Q: How does a binder grip a helical surface where nonpolar side chains lie among glutamates, aspartates and arginines? It has to cover the greasy parts without leaving buried charges unpaired. The target here is the transcriptional repressor NrdR from Actinomycetota, and the binder is a nanobody, numbered sequentially rather than by an antibody scheme.

Target: MRCPGCGSFDDKVVDSRQSEDGTSIRRRRSCLECQRRFTTFERLEEVPLMVVKRSGDREPFDRDKVVAGLMAATKSRPVSPEQLTDLVVSVEECARLEGSEISTEDVGRAVLEGLRDLDVVAAVRFASVYKEFDDLADFERELTELTQSSSSLTKATEPKRR

Starting nanobody: DVQLVESGGGLVQAGGSLRLSCAASGFAFSLYSMYWGRQAPGKGREWVSDINWNGNKKYYASSVKGRFTISRDNAKNTLYLQMNNLKPEDTALYYCVKKGFALFTSEPDVWGQGTQVTVSS

A model of the two together, with the target as the first chain:
């Protein structure tokens, strides 16, 4: 590790202690050049899930940011913060199975499908962030399709009732 | 490119069982709802069963409810249909289908090539 005092990379570990839950190691290091002692932490790195925007820009998946956005979209709707957190965790876990990168569109689709199952009005509000509506007719069509989405799937394959 | 490859079909006697598999690739499988469709000879395509992206919601046509079980394994990118107590009217070409999503405007369903199930009396 780079010494904070002199910038040397030569050091030795003089003490190690494991965290109570076993997920990290605290190490005390001594610089071999200037003898300064400093502390480092080691933990298993979860591979960051990167969200790729249409622009090509990449950012880490930020669970708290997504939940906060969903809370705004669900204002005055019968959806709890706990339900939103559970939804976002589930989307994140499923996205990690696909690799270290996932498109904003795929993440947005899964979030919208989950929101629709919780509250269709909230799903429409959230969809406006991921679809630019050019006019009112497009918005009304999306609202109609969203409110009929699960019915449309069953109607498309011809069972009348379940 | 999206690829859906069905397998596990065949000839079986009435009352028997089959398990269909669909290997999926070319898309983020764990983020998509999926379904099974079928087409009997001389008939239109019929919806059989669907499952949402994380597998916590499952739906069945009334003609197969209680006999068929849909499932998915997102770690293996595979969709399944367990078919029990098969009847001659279940004879059809069975398709794995990637569900489109209306909120992204006109994302179409994508169909596999199908696997034949033939139930003899």
């Amino acid at each position: 590790m780079r010494c904070p005092g002199c910038g040397s990379f030569d050091d030795k570990v003089v003490d190690s202690r494991q965290s109570e839950d076993g997920t990290s190691i605290r190490r005390r290091r001594s610089c071999l050049e200037c003898q300064r002692r400093f502390t480092t932490f080691e933990r298993l790195e979860e591979v960051p899930l990167m969200v790729v925007k249409r622009s090509g820009d990449r950012e880490p998946f930020d669970r708290d940011k997504v939940v906060a956005g969903l809370m705004a979209a669900t204002k005055s709707r019968p959806v709890s913060p706990e339900q939103l957190t559970d939804l976002v965790v589930s989307v994140e876990e499923c996205a990690r199975l696909e690799g270290s990168e996932i498109s904003t569109e795929d993440v947005g689709r899964a979030v919208l499908e989950g929101l629709r199952d919780l509250d269709v009005v909230a799903a429409v509000r959230f969809a406006s962030v991921y679809k630019e509506f050019d006019d009112l007719a497009d918005f009304e069509r999306e609202l109609t399709e969203l409110t009929q989405s699960s019915s449309s799937l069953t109607k498309a394959t011809e069972p009348k009732r379940r | 490119d999206v690829q859906l490859v069905e397998s596990g079909g065949g000839l079986v006697q009435a009352g028997g069982s089959l398990r269909l598999s669909c290997a999926a690739s070319g898309f983020a499988f764990s983020l998509y709802s999926m379904y099974w469709g079928r087409q009997a000879p001389g008939k239109g395509r019929e919806w059989v069963s669907d499952i949402n992206w994380n597998g916590n919601k499952k739906y069945y046509a009334s003609s197969v409810k209680g006999r068929f079980t849909i499932s998915r394994d997102n770690a293996k990118n595979t969709l399944y249909l367990q078919m029990n107590n098969l009847k001659p009217e279940d004879t059809a070409l069975y398709y794995c289908v990637k569900k489109g999503f209306a909120l992204f405007t006109s994302e179409p369903d994508v169909w596999g090539q199908g696997t034949q199930v033939t139930v003899s009396s």

A: The starting design meets that surface with all three CDR loops. The structures and the effects on binding are all computed predictions, with no assay behind them.

Q: Binder Ser30 in CDR1 rests against target Cys94 and hydrogen-bonds to its backbone and to target Glu98. Is binding preserved, improved, or reduced following p.Ser30Gly?

A: Greatly reduced, the prediction says. No reliable bound arrangement emerges, so there are no new contacts to read. Glycine removes the hydroxyl and loosens the backbone, and either could unseat the loop. The starting design remains the running best.

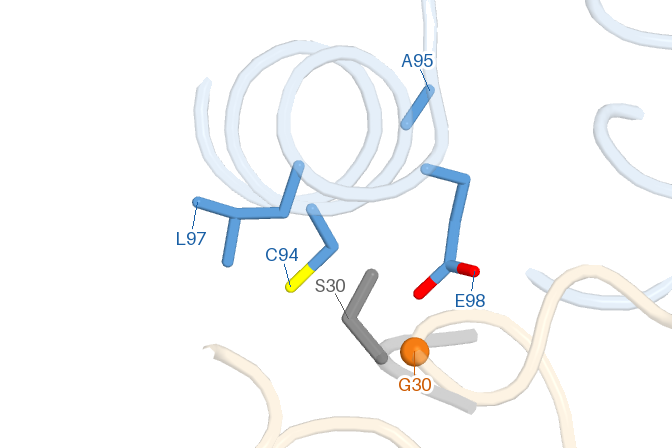
The site of p.Ser30Gly with target Cys94, Leu97 and Glu98; close-ups show the old side chain in gray, the new one in orange and target residues in blue. Throughout, dashed lines are the polar contacts of just the one model drawn; some don't hold up in repeat predictions, and the text doesn't count them.

Q: Binder Ala102 in CDR3 touches target Glu145. What's the effect of p.Ala102Glu?

A: Positive, as modelled. The glutamate only grazes target Glu142, which hardly explains the gain. Elsewhere, binder Phe29 gains a backbone hydrogen bond to target Glu98, and binder Tyr32 settles against target Asp106, so the benefit may be indirect. This variant becomes the running best.

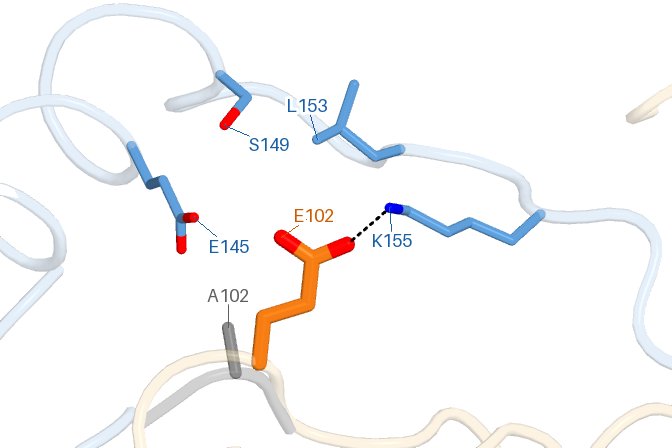
The mutation p.Ala102Glu, with target Glu145, Ser149, Leu153 and Lys155.

Q: Binder Lys99 in CDR3 has no steady partner on the target. What is the expected outcome of p.Lys99Tyr?

A: Probably diminished binding. The tyrosine reaches target Arg162, but the nanobody shifts, parting binder Phe101 from target Glu113 and binder Leu103 from target Ala127. The ring seems to cost its neighbours more than it adds, and Lys99 stays.

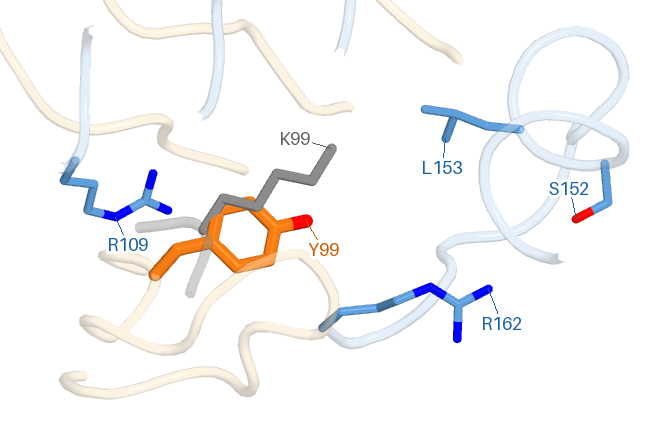
The mutation p.Lys99Tyr, with target Arg109, Ser152, Leu153 and Arg162.

Q: Binder Leu31 in CDR1 nestles among target Cys94, Ala95, Ile102, Asp106 and Ala110. Can p.Leu31Ile be regarded as beneficial?

A: No, it is predicted to be severely detrimental, and the nanobody cannot be placed with confidence. Isoleucine is just as large and nonpolar, but it branches next to the backbone, which suggests that this pocket is selective for shape.

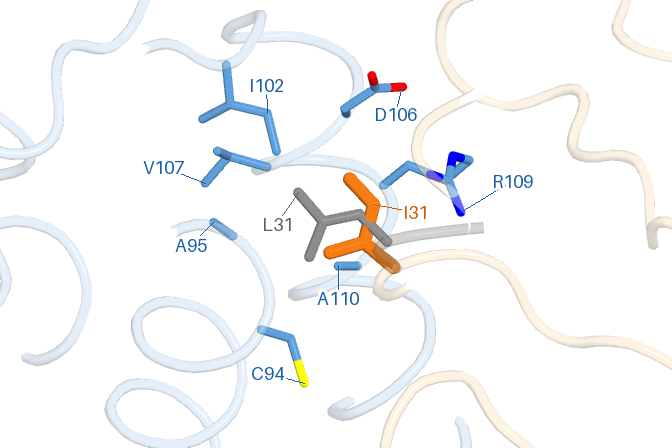
The mutation p.Leu31Ile, with target Cys94, Ala95, Ile102, Asp106 and Ala110.

Q: Binder Tyr35 in CDR1 makes no lasting target contact in the running best. Does p.Tyr35Glu disrupt association?

A: No, predicted association is essentially unaffected. The glutamate finds no partner either. The nanobody shifts, and its Phe104 trades target Leu112 for Val124, apparently an even exchange. The mutation is not carried forward.

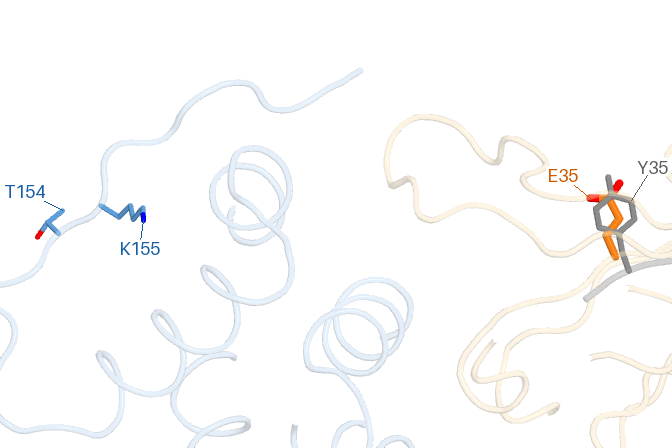
The mutation p.Tyr35Glu, with target Thr154 and Lys155.

Q: Binder Phe104 in CDR3 lies against target Arg109, Leu112 and Tyr130. Should I prioritize p.Phe104Leu when choosing which binders to make?

A: Yes, prioritize it; predicted binding rises. Leucine keeps target Arg109 and Leu112 and meets Lys131 in place of Tyr130 as the nanobody repositions. A smaller, flexible hydrocarbon may fit better beside the nonpolar stems of arginine and lysine. It joins Glu102 in the running best.

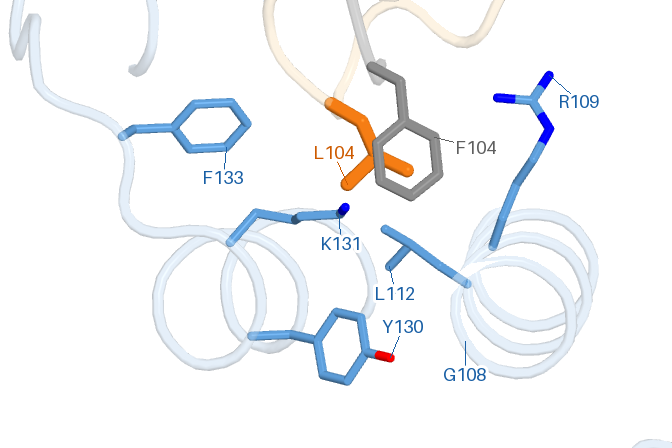
The mutation p.Phe104Leu, with target Arg109, Leu112, Tyr130 and Lys131.

Q: Binder Phe29 in CDR1 engages target Glu98 only through a backbone hydrogen bond. Is binding preserved, improved, or reduced following p.Phe29Ile?

A: Sharply reduced in the prediction, with no trustworthy placement of the nanobody. Isoleucine could offer the same backbone bond, so that contact alone doesn't explain it. The ring may brace CDR1 from within.

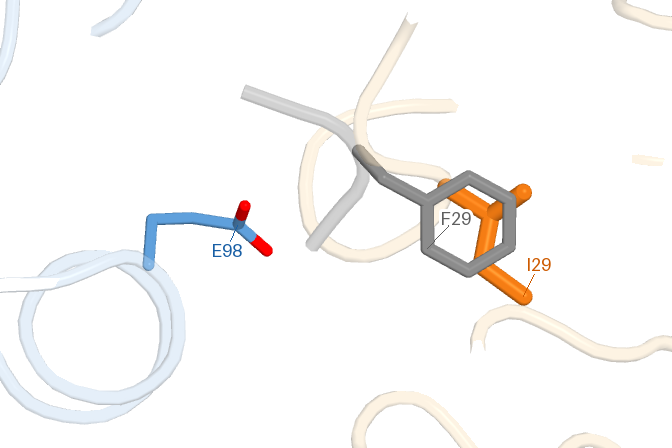
The mutation p.Phe29Ile, with target Glu98.

Q: Binder Thr105 in CDR3 has no consistent contact with the target. What's the effect of p.Thr105Glu?

A: Neutral, by computation. The glutamate does form a salt bridge with target Lys131, but the attraction may only repay the cost of pulling both charges from water. The running best keeps threonine.

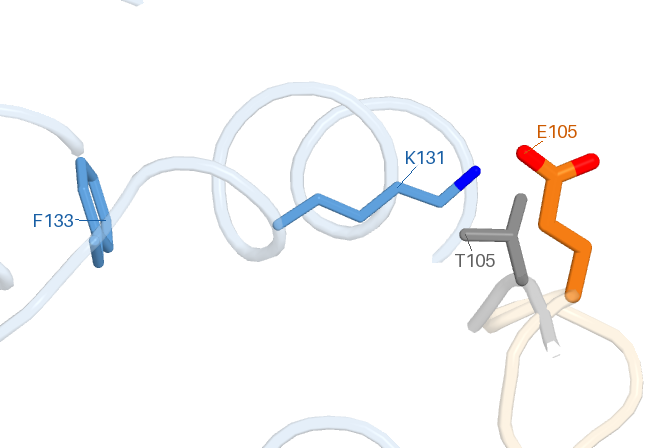
The mutation p.Thr105Glu, with target Lys131 and Phe133.

Q: Binder Trp53 in CDR2 covers target Leu87, Ser90, Val91, Cys94 and Glu113. What is the expected outcome of p.Trp53Phe?

A: Probably improved binding. Phenylalanine keeps all those partners except Glu113, and the gain comes despite a lost salt bridge between binder Lys57 and target Asp117. The smaller ring plausibly fits this largely nonpolar patch without crowding its charged edge. The running best now carries Phe53, Glu102 and Leu104.

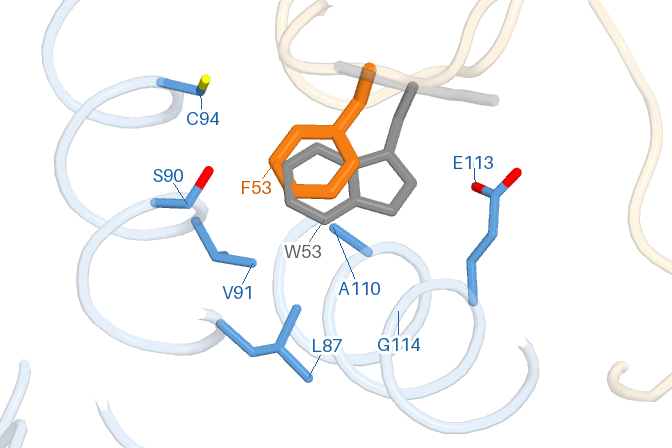
The mutation p.Trp53Phe, with target Leu87, Ser90, Val91, Cys94 and Glu113.

Q: In this background, binder Leu31 touches target Val91 as well as Cys94, Ala95, Ile102, Asp106 and Ala110. Can p.Leu31Ile be regarded as beneficial here?

A: No, it is again expected to be strongly detrimental. This time there are contacts to inspect: isoleucine loses target Val91 and Ala110, while adding a backbone hydrogen bond to target Arg109. Leucine's forked tip probably fills parts of the pocket that isoleucine misses.

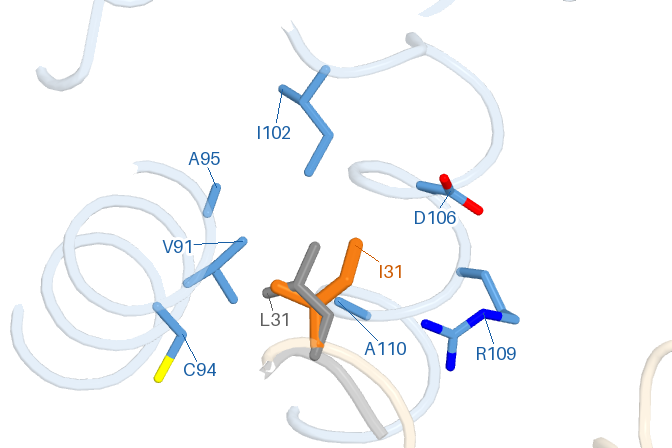
The mutation p.Leu31Ile, with target Val91, Cys94, Arg109 and Ala110.

Q: Binder Ala28 in CDR1 leans on target Glu98. Does p.Ala28Tyr disrupt association?

A: Yes, modelled association is badly disrupted. Tyrosine keeps target Glu98 and adds target Ile102 and Asp106, so the contacts don't account for the loss. A bulky ring might strain the loop or screen those acids from water. Touching more of the target need not help.

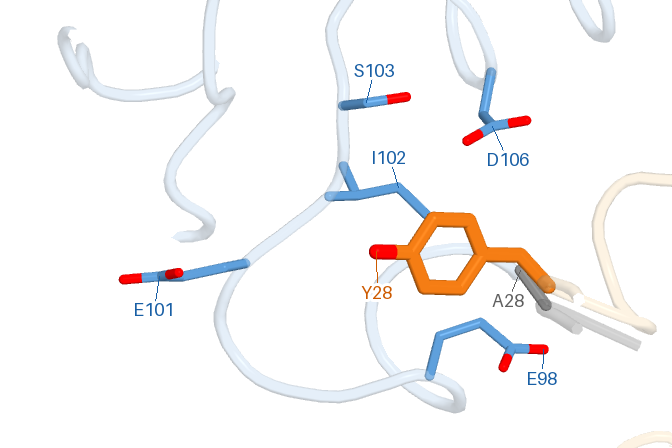
The mutation p.Ala28Tyr, with target Glu98, Ile102 and Asp106.

Q: Binder Phe27 in CDR1 only brushes target Glu98. Should I prioritize p.Phe27Lys?

A: No, deprioritize it; predicted binding falls steeply. Lysine also just skims target Glu98, forming no salt bridge, while binder Ala28 swaps its packing against that residue for a backbone hydrogen bond. Such modest changes explain little, so the ring's real job may be to support the loop.

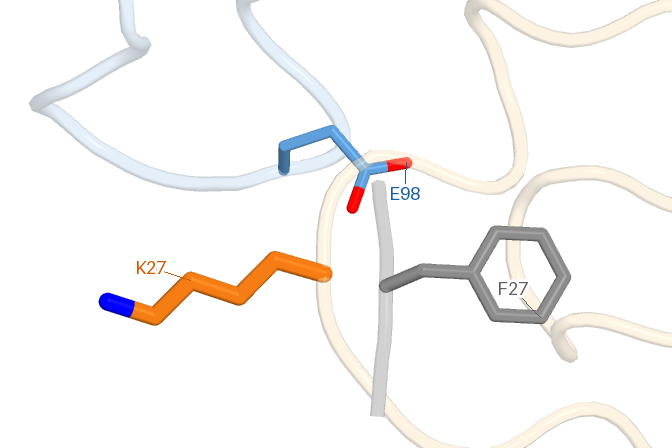
The mutation p.Phe27Lys, with target Glu98.

Q: In the running best, binder Glu102 now forms a salt bridge with target Arg116. Is binding preserved, improved, or reduced following the reversion p.Glu102Ala?

A: Reduced, according to the model. Alanine holds no steady contact. Binder Tyr32 gains packing with target Asp106, and binder Leu103 gains contact with target Ala127 and a backbone hydrogen bond to target Lys131, but these don't make up the difference. The charge pair seems useful in this background, and Glu102 stays.

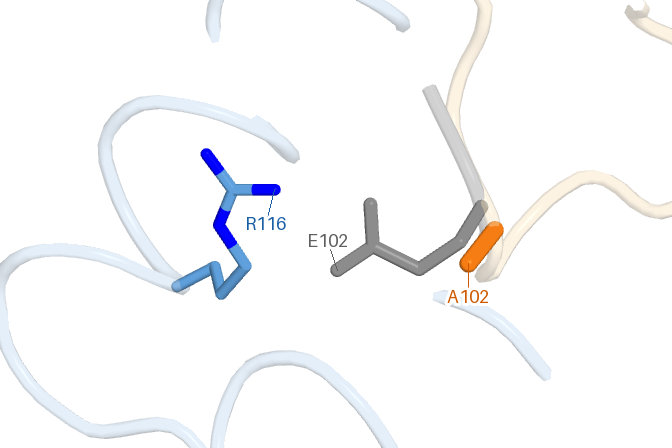
The mutation p.Glu102Ala, with target Arg116.

Q: Starting from that same bridge between binder Glu102 and target Arg116, what's the effect of p.Glu102Asp?

A: Neutral, as predicted. Aspartate keeps the salt bridge while the nanobody shifts and its Tyr32 comes against target Asp106. Taken with the alanine result, this suggests that charge matters more here than length. The running best is unchanged.

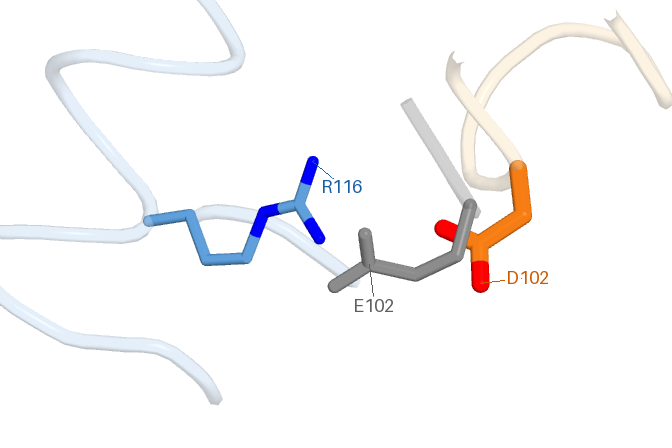
The mutation p.Glu102Asp, with target Arg116.

Q: Returning to binder Phe27 and its glancing contact with target Glu98, what is the expected outcome of p.Phe27His?

A: Probably much diminished binding. Histidine hydrogen-bonds to target Asp106, and binder Ala28 gains a backbone hydrogen bond to target Glu98, so the contacts offer no explanation. As with lysine, a more polar residue may fail to give the loop the hydrophobic support of phenylalanine.

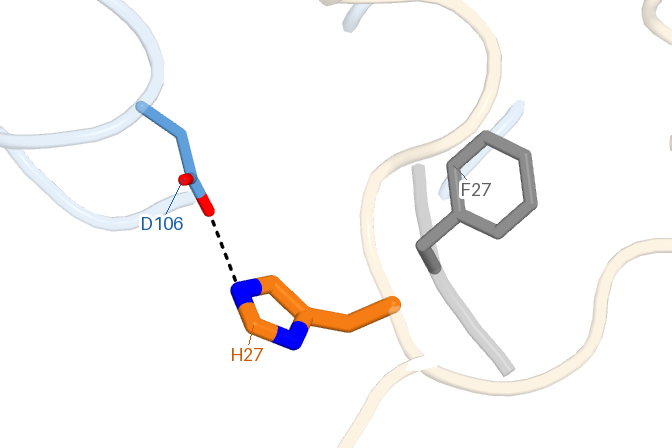
The mutation p.Phe27His, with target Asp106.

Q: Binder Leu31 still fills the pocket lined by target Val91, Cys94, Ala95, Ile102, Asp106 and Ala110. Can p.Leu31Thr be regarded as beneficial?

A: No, the prediction makes it highly detrimental, and gives no dependable bound structure. Threonine branches near the backbone like isoleucine, and is also shorter and more polar, so it probably fills the pocket poorly.

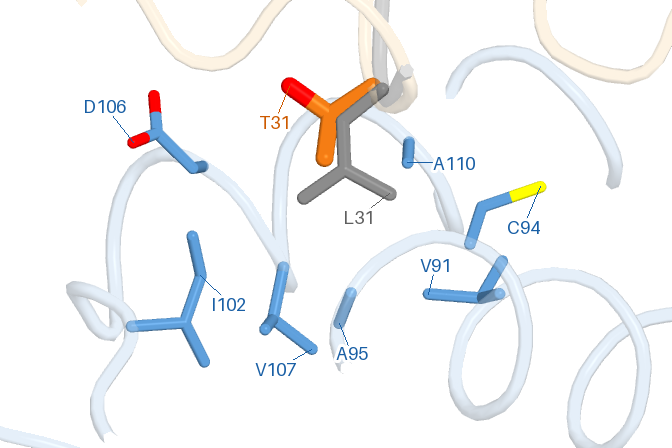
The p.Leu31Thr variant laid onto the earlier design's pose, with target Val91, Cys94, Ile102 and Ala110.

Q: Binder Phe53 sits on target Leu87, Ser90, Val91 and Cys94. Does p.Phe53His disrupt association?

A: Yes, computed association is heavily disrupted. Histidine hydrogen-bonds to target Ser90 and still touches Cys94, but gives up Leu87 and Val91. Binder Asn54 also loses its own bond to target Ser90. A ring smaller than tryptophan appears to help only if it stays nonpolar.

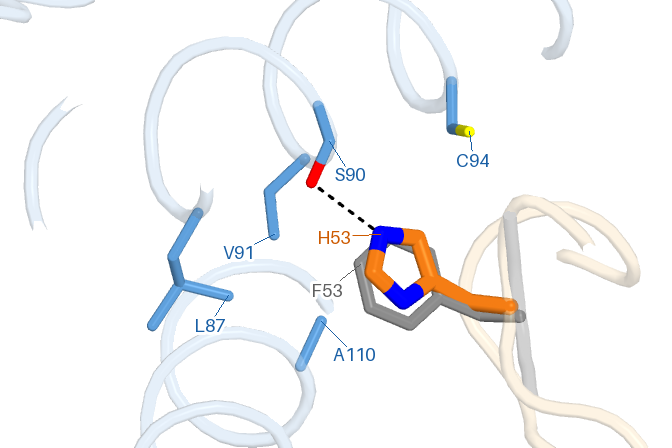
The mutation p.Phe53His, with target Leu87, Ser90, Val91 and Cys94.

Q: Binder Thr105 remains without a steady target partner. Should I prioritize p.Thr105Gln?

A: No particular reason to; predicted binding is about the same. Glutamine finds no lasting contact either. Together with the glutamate variant, that suggests a tolerant position, and threonine stays.

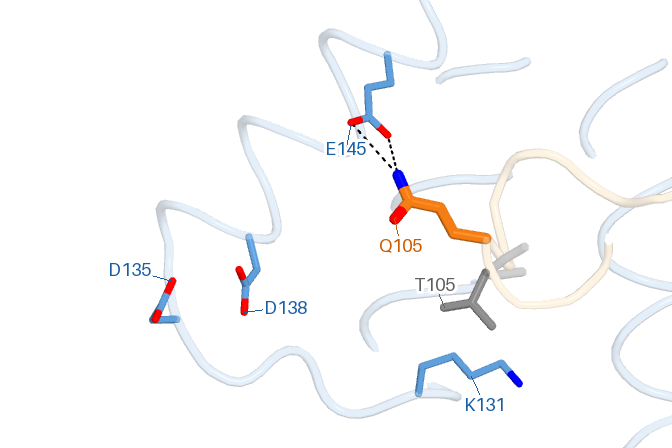
The mutation p.Thr105Gln, with target Lys131, Asp135, Asp138 and Glu145.

Q: Which design comes out best overall?

A: The one combining p.Trp53Phe, p.Ala102Glu and p.Phe104Leu. It is predicted to bind far better than the start, and its interface is modelled with confidence.

Final nanobody: DVQLVESGGGLVQAGGSLRLSCAASGFAFSLYSMYWGRQAPGKGREWVSDINFNGNKKYYASSVKGRFTISRDNAKNTLYLQMNNLKPEDTALYYCVKKGFELLTSEPDVWGQGTQVTVSS

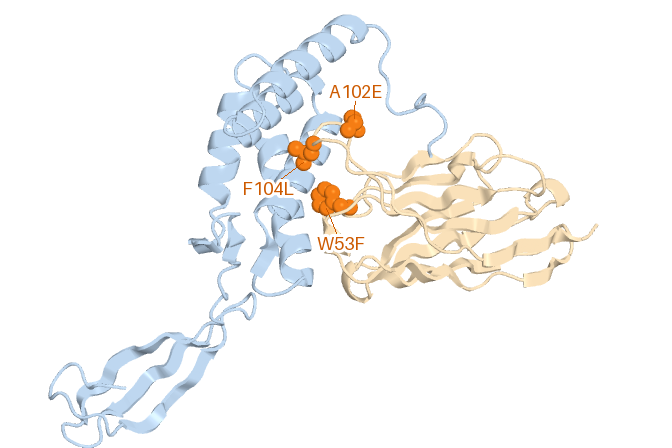
The whole final complex, with the target in pale blue, the binder in pale orange and the side chains that differ from the start as orange spheres.

Q: So what does this target want from a binder?

A: The predictions favor closely fitting nonpolar side chains with polar partners around them. In CDR1, that means binder Leu31 in the pocket between target Val91, Ile102 and Ala110, and binder Ser30 bonding to target Cys94 and Glu98. In CDR2, they favor binder Phe53 over target Leu87 and Val91.

In CDR3, they favor either acid at binder position 102, facing target Arg116, and leucine at binder position 104, against target Arg109, Leu112 and Lys131. Binder Tyr32, Ser33, Phe101 and Glu107 also engage the helix bearing target Asp106, Arg109 and Glu113, though no variant tests them.

The predictions argue against glycine at binder position 30, branching near the backbone at 31, a polar ring at 53, and tyrosine at 28 or 99. They also favor keeping binder Phe27 and Phe29, whose rings contact the target little but may hold CDR1 in shape. The changes tried at binder positions 35 and 105 make little difference, and a new hydrogen bond or salt bridge is not enough in itself to improve predicted binding.